Nanobody substitutions against an archaeal NusA-like factor

The surface covered by the binder on this archaeal NusA-like transcription termination signal-binding factor took in a helical face, an adjoining strand and nearby loops. It mixed exposed hydrophobic side chains with lysines and glutamates. All structures and outcomes here are a model's predictions, plausible but untested by experiment.

Target sequence: MMEKQKTVYDLELIKIINLFENITKARVKDAFYMKEVLTFIVFEGDMFKALGKNLVNLHRIEELLKKKVKIVEFNNDLVKFTANLIFPYKVKSITVEDKIVTIIDDDTKTKGLIIGAKAQNLRQYESVVKKYFDIEEIKVV

Starting nanobody: QVQLQESGGGLVQPGGSLRLSCAASGTDYGLNLMGWYRQAPGKERELVASIYANIGTGYAESVEGRFTISRDNVKNTLYLQMNSLKPEDTAMYYCRDTSSDSWGQGTQVTVSS

Structure prediction before any mutation:
Amino acid sequence: MMEKQKTVYDLELIKIINLFENITKARVKDAFYMKEVLTFIVFEGDMFKALGKNLVNLHRIEELLKKKVKIVEFNNDLVKFTANLIFPYKVKSITVEDKIVTIIDDDTKTKGLIIGAKAQNLRQYESVVKKYFDIEEIKVV
Amino acid sequence: QVQLQESGGGLVQPGGSLRLSCAASGTDYGLNLMGWYRQAPGKERELVASIYANIGTGYAESVEGRFTISRDNVKNTLYLQMNSLKPEDTAMYYCRDTSSDSWGQGTQVTVSS
């Protein structure tokens, strides 16, 4: 049983989760900051509720909070969840072998954005995926 | 600090097409909720189209089916393809980054015969 970074929410984050769920009617699986980006993981099937028709819910949330918001749809498939998590970047493929997730793409700029300065973004994606899946590392090639 | 610059406006006949561009800098553009707004003479500024990354779009009823919003996250550029233009589409068009409430200076679109 492993409870990494989601065992306790502070009071502000609890209020933000409640606001998000009240506006969207989407079910929040997890919420946290990745740097300054307020990130919500919603249950599979709830992405459209979170966005709202014509993005109305997301507009309302960002107007109220004045924060950049990232919405990630959870998936029990490791490859699919990793693809959702690295949004908005699309890549050629994602493979898994021996607990190593490999993100594969040909575009150097896209790979650089996924990795980030000093691999900071990549380490954050790794940390999030490890909450739900038994992996050792995420690589970008 | 987010900086936005629109281009691509002009004079076009009814039924014509234009493509607007918005170059963005000073942000991780790929995560932004972005939109195109317009303001016609004597009217309030209105949301025309919005996009969230590569997974969601929204349109005002008056432009649905005629306008298409898109983005290139590598080039940090937002686009609005406007087809089947009508005189009522005449307005100053602005791009906006919602979370920072940053606006461009606008580009004029005039639809006249």

Residues are numbered sequentially along each chain, not by an antibody scheme. Each variant was made from, and compared with, the best design so far, called the incumbent.

L33S+A53I+G58I altered CDR1 Leu33, which lay against target Leu58, His59 and Glu62, and two CDR2 residues: Ala53, on target Phe87, and Gly58, which grazed target Asn54 and Leu55. Predicted binding was greatly reduced. No reliable pose emerged, so the cause was unclear, though serine would supply little of leucine's hydrophobic surface.

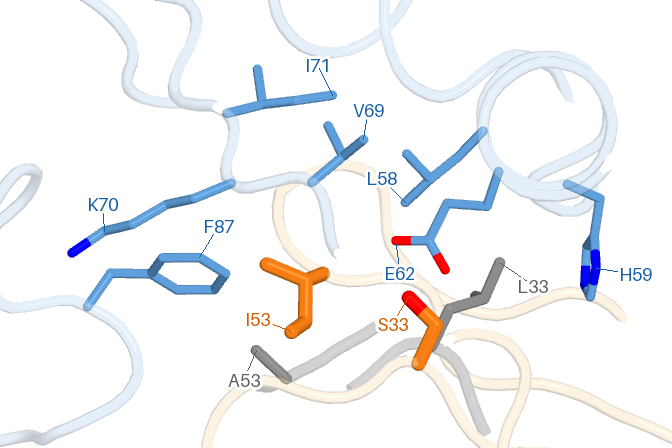
L33S and A53I overlaid on the earlier pose near target Leu58, His59, Glu62 and Phe87, with old side chains gray, new ones orange and target residues blue. The close-ups each come from a single predicted structure, whose polar contacts are dashed; the text goes by what most predictions agree on, which may be fewer bonds.

In N32L+N54D, the binder's Asn32 had hydrogen-bonded to target Lys68, while its Asn54 had skimmed target Phe87 and Lys90. Predicted binding improved, and this variant became the incumbent. Leu32 packed against Lys68, Asp54 formed a salt bridge with Lys90, and binder Asp101 gained another with target Lys66. Lysine offers both a greasy stem and a charged tip, so either substitution could have helped.

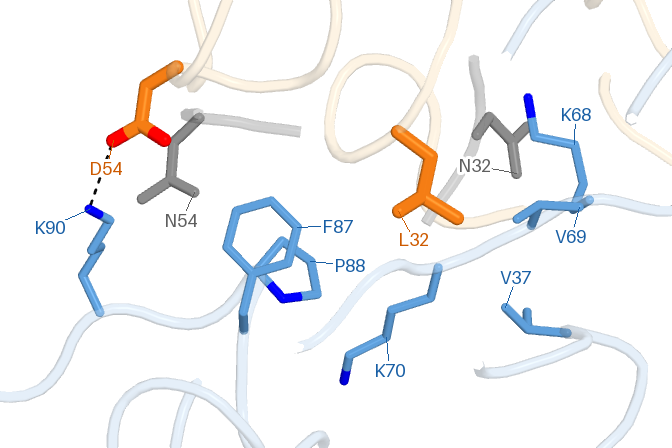
N32L and N54D with target Lys68, Phe87 and Lys90.

L33W+S99Y put large aromatics in place of Leu33, on the target helix, and CDR3 Ser99, against target Lys67 and Lys68. The variant was predicted to bind far worse. Trp33 kept the helix contacts and Tyr99 hydrogen-bonded to the backbone of target Val69, but the pose shifted and binder Ser50 no longer packed on target His59. The rings may have been too bulky for the original seating.

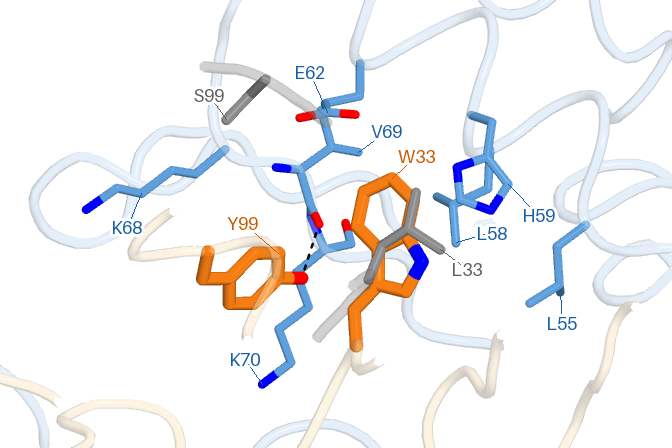
L33W and S99Y with target Leu58, His59, Glu62, Lys68 and Val69.

D54Y+I55Y+S99M replaced Asp54, the partner of target Lys90, along with Ile55 on target Phe87 and Ser99 beside the two lysines. Predicted binding fell sharply. Tyr54 packed on Phe87 and Lys90, Tyr55 added target Met47 and Leu51, and Met99 reached target Val37. The new packing apparently did not repay the losses, which included the salt bridge and Leu33's contact with target Glu62.

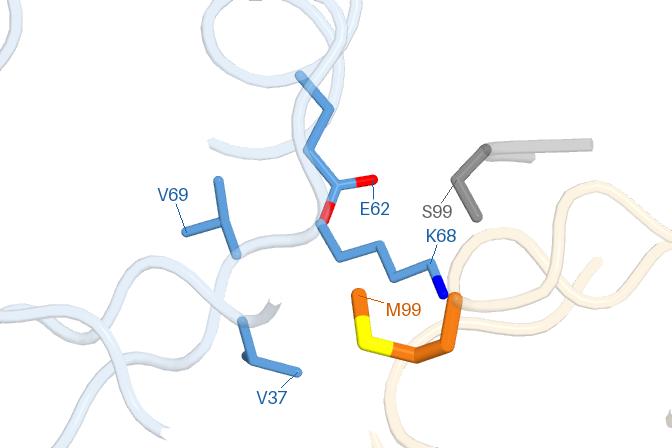
S99M near target Val37 and Lys68, with the old binder overlaid on the new pose.

G30V+A53L+T98G involved one position in each CDR: Gly30 had no steady contact, Ala53 touched target Phe87, and Thr98 rested on target His59. This combination was predicted to bind better and took over as incumbent. Val30 packed on target Pro88 and Tyr89, Leu53 spanned Phe87 and Pro88, and Gly98 only brushed target Glu62. Fuller coverage of the hydrophobic loop was a likely benefit, even with Asp101's salt bridge gone, although no substitution was tested alone.

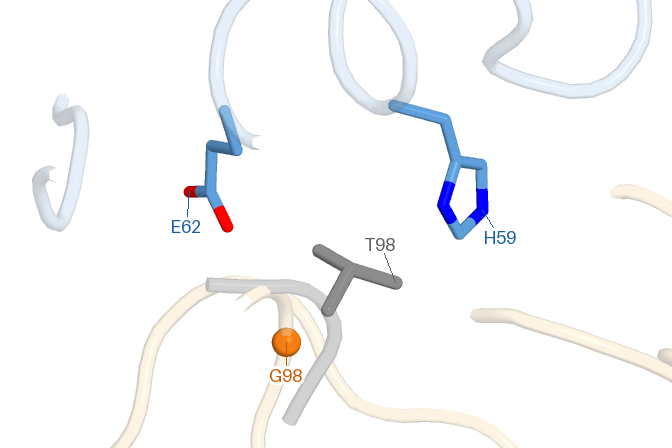
T98G with target His59 and Glu62.

L33F+Y59S+G98S changed Leu33 on the helix, CDR2 Tyr59, whose backbone hydrogen-bonded to target Asn54, and Gly98 near target Glu62. A large reduction in predicted binding followed. Phe33 additionally reached target Leu55, but Ser59 lost the hydrogen bond and Ser98 added little. Ser50's packing on target His59 and binder Asp97's salt bridge with target Lys68 also disappeared, suggesting a disturbed fit.

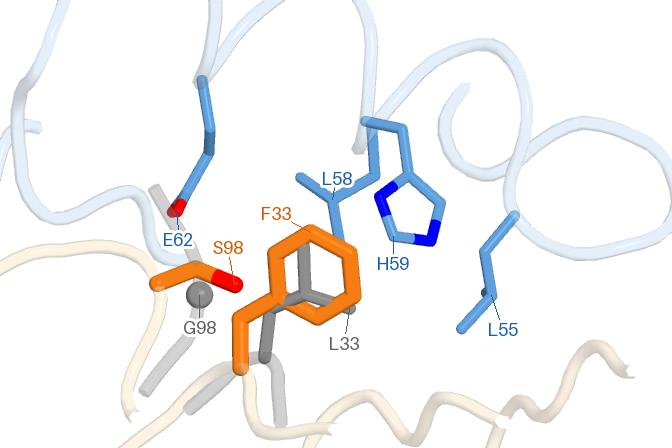
L33F and G98S with target Leu55, Leu58, His59 and Glu62.

V30L+D54Y enlarged Val30, on target Pro88 and Tyr89, and exchanged Asp54, paired with target Lys90. Predicted binding was essentially unchanged, and the incumbent stayed. Leu30 kept Pro88 and made a backbone hydrogen bond to target Lys68, while Tyr54 lay on Phe87 and Lys90. The salt bridge therefore seemed replaceable, and D54Y alone probably did not explain the earlier drop with I55Y and S99M.

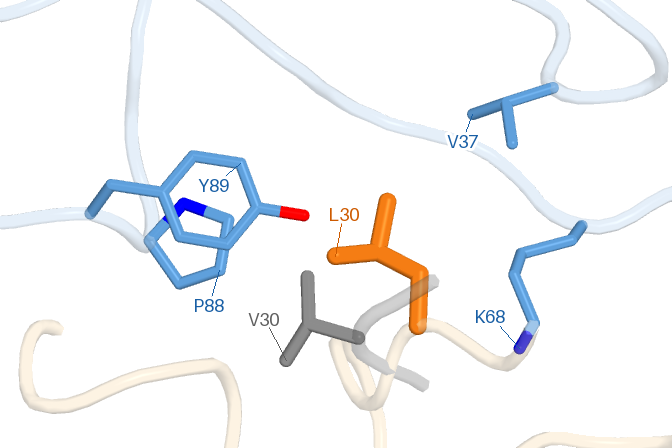
V30L with target Lys68, Pro88 and Tyr89.

L33V+I55R shortened Leu33 on the helix and put a charge in place of Ile55, which sat on target Met47 and Phe87. The pair was predicted to bind much worse. Val33 no longer packed on target His59, while Arg55 retained both neighbours. Valine may have been too short, and arginine's charge may have been costly on a hydrophobic patch.

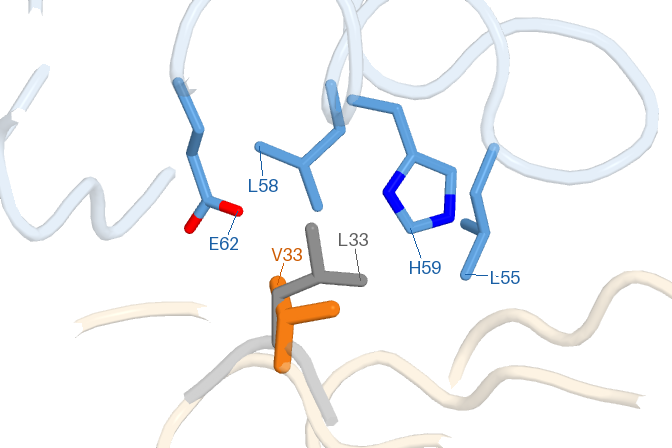
L33V with target Leu58, His59 and Glu62.

D28L+V30I modified CDR1 at Asp28, which scarcely met target Leu113, and Val30, on target Pro88 and Tyr89. Predicted binding stayed about level, leaving the incumbent in place. Leu28 found no steady partner and Ile30 made the same contacts as valine, so the extra hydrophobic bulk seemed to have nothing new to cover.

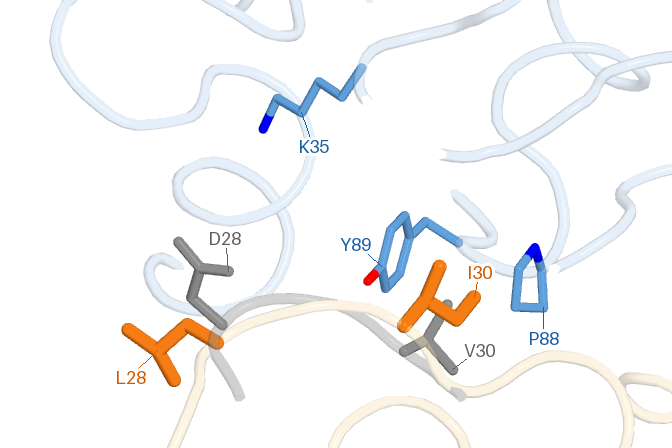
V30I and D28L with target Lys35, Pro88 and Tyr89.

Y52F+L53I+T57L lay wholly in CDR2. Tyr52 had nestled against target Leu51, Leu55 and Leu58 and hydrogen-bonded to the backbone of target Ile71. Leu53 had covered target Phe87 and Pro88, and Thr57 had been marginal. Predicted binding was severely reduced, and the model could not place the variant with confidence. Phenylalanine keeps the ring but lacks the hydroxyl, making the hydrogen bond one suspect alongside the altered branching at 53.

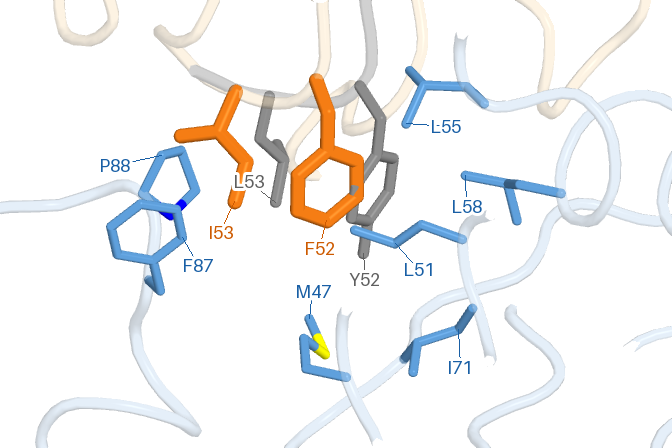
Y52F and L53I with target Leu51, Leu55, Leu58, Ile71, Phe87 and Pro88.

L33I+I51A swapped Leu33, on the helix, for its isomer and trimmed CDR2 Ile51, which just reached target Leu55. This variant was predicted to bind worse. Ile33 held target Leu58 and His59 but lost Glu62, and Ala51 remained peripheral. Ser50's packing and Asp97's salt bridge were lost as well. Side-chain shape at 33 may have mattered, or the smaller Ala51 may have loosened CDR2.

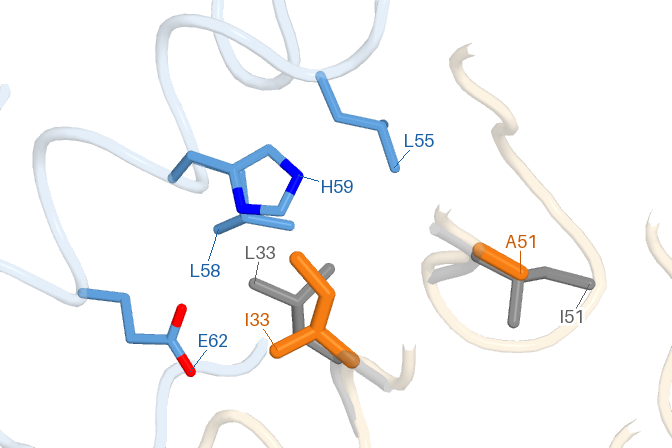
L33I and I51A with target Leu55, Leu58, His59 and Glu62.

Y29D+Y52L+G58V replaced Tyr52 among the target leucines, plus two lightly engaged residues: Tyr29 near target Lys68 and Tyr89, and Gly58 near target Asn54 and Leu55. Predicted binding dropped steeply, with no dependable pose. Leucine at 52 would preserve hydrophobicity but could not make tyrosine's side-chain hydrogen bond.

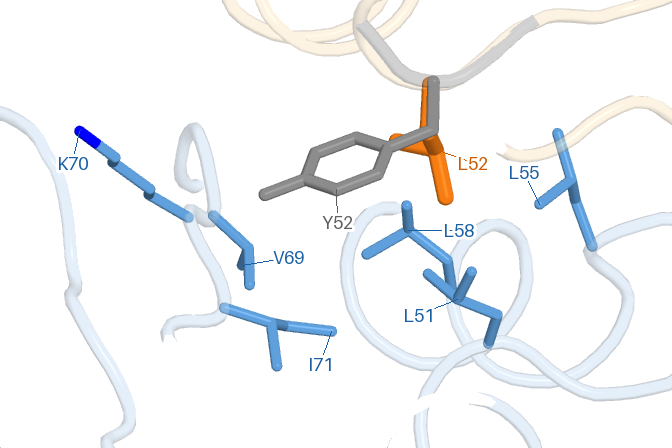
Y52L overlaid on the earlier pose near target Leu51, Leu55, Leu58 and Ile71.

L32N+L53A+D54N restored three starting residues. In the incumbent, Leu32 packed on target Val37 and Lys70, Leu53 on target Phe87 and Pro88, and Asp54 paired with target Lys90. The reversion was predicted to bind far worse. Both asparagines made only glancing contact, and although Ala53 kept its partners, binder Ile55 lost Phe87. This supported the three incumbent residues as a group, without ranking them.

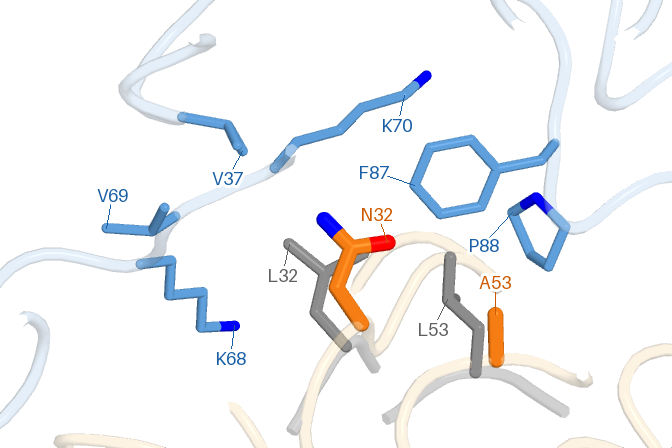
L32N and L53A with target Val37, Lys70, Phe87 and Pro88.

Y52I+L53F moved the aromatic ring one position along CDR2, replacing Tyr52 on the target leucines and Leu53 on target Phe87 and Pro88. Predicted binding was much reduced, and the pose was uncertain. A neighbouring ring presumably could not stand in for tyrosine's packing and hydrogen bond.

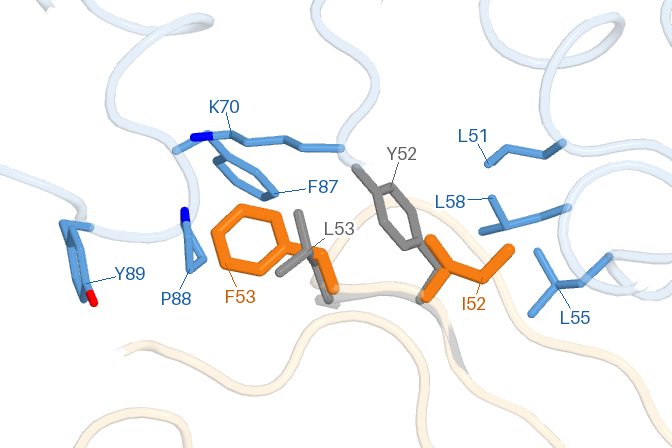
Y52I and L53F overlaid on the earlier pose near target Leu51, Leu55, Leu58, Phe87 and Pro88.

Y52V+S99N changed Tyr52, bonded to the target Ile71 backbone, and Ser99, which in this incumbent hydrogen-bonded to and packed against target Glu62. The model predicted far worse binding and settled on no convincing pose. Valine would probably leave a gap beside the leucines, and asparagine might not reproduce serine's bonding geometry.

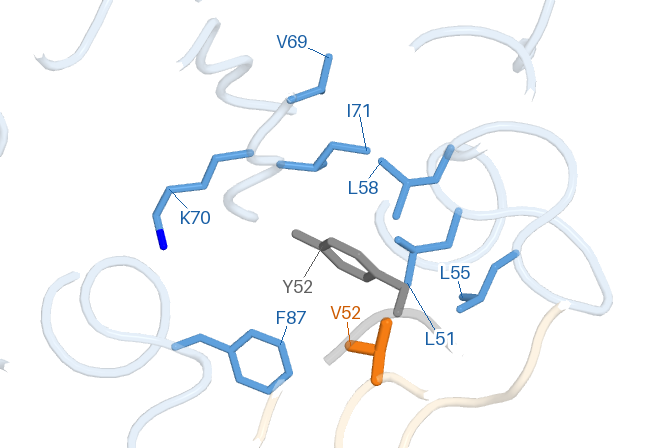
Y52V with target Leu51, Leu55, Leu58 and Ile71.

Y52N+I55Q+Y59N put amides in place of Tyr52 on the target leucines, Ile55 on target Met47 and Phe87, and Tyr59 beside target Asn54. Here predicted binding was heavily reduced, again without a trustworthy pose. Polar side chains were likely poor partners for the hydrophobic surface under 52 and 55.

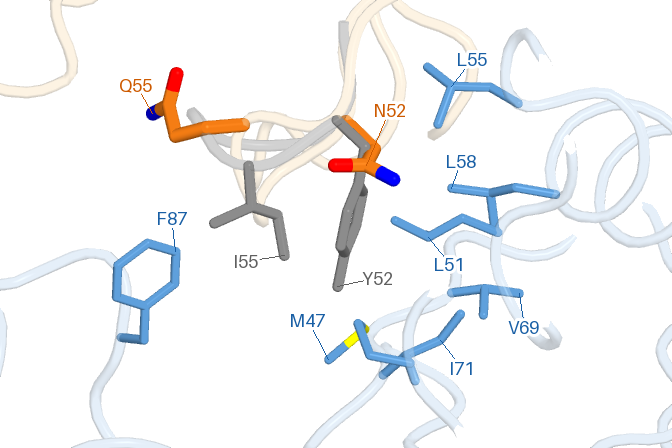
Y52N and I55Q overlaid on the earlier pose near target Met47, Leu51, Leu55, Leu58 and Phe87.

The best design overall carried G30V+N32L+A53L+N54D+T98G. It was predicted to bind far better than the start, with a confidently modelled interface.

Final nanobody: QVQLQESGGGLVQPGGSLRLSCAASGTDYVLLLMGWYRQAPGKERELVASIYLDIGTGYAESVEGRFTISRDNVKNTLYLQMNSLKPEDTAMYYCRDGSSDSWGQGTQVTVSS

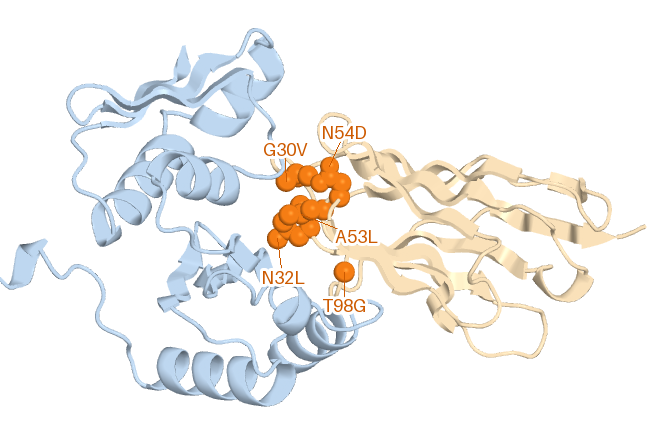
The final complex, with the target pale blue, the binder pale orange and side chains that differ from the start as orange spheres.

Against this target, the predictions favored keeping two binder anchors: Tyr52, packing on target Leu51, Leu55 and Leu58 while hydrogen-bonding to the Ile71 backbone, and Leu33, fitted against target Leu58, His59 and Glu62. Every variant that replaced either fared worse, although each also carried other substitutions.

Around these, the predictions favored medium-sized aliphatic side chains: valine, isoleucine or leucine at 30 by target Pro88, Leu32 on target Val37 and Lys70, Leu53 on target Phe87 and Pro88, and Ile55 on target Met47 and Phe87. Polar contacts completed the modelled interface, with Asp54 and Asp97 meeting target Lys90 and Lys68, Ser50 and Ser99 meeting target His59 and Glu62, and Tyr59's backbone meeting target Asn54. Tyrosine at 54 appeared tolerable alongside Leu30. The predictions argued, always from combined substitutions, against resizing or reshaping the anchors, placing polar, charged or aromatic residues at 55, and enlarging Ser99.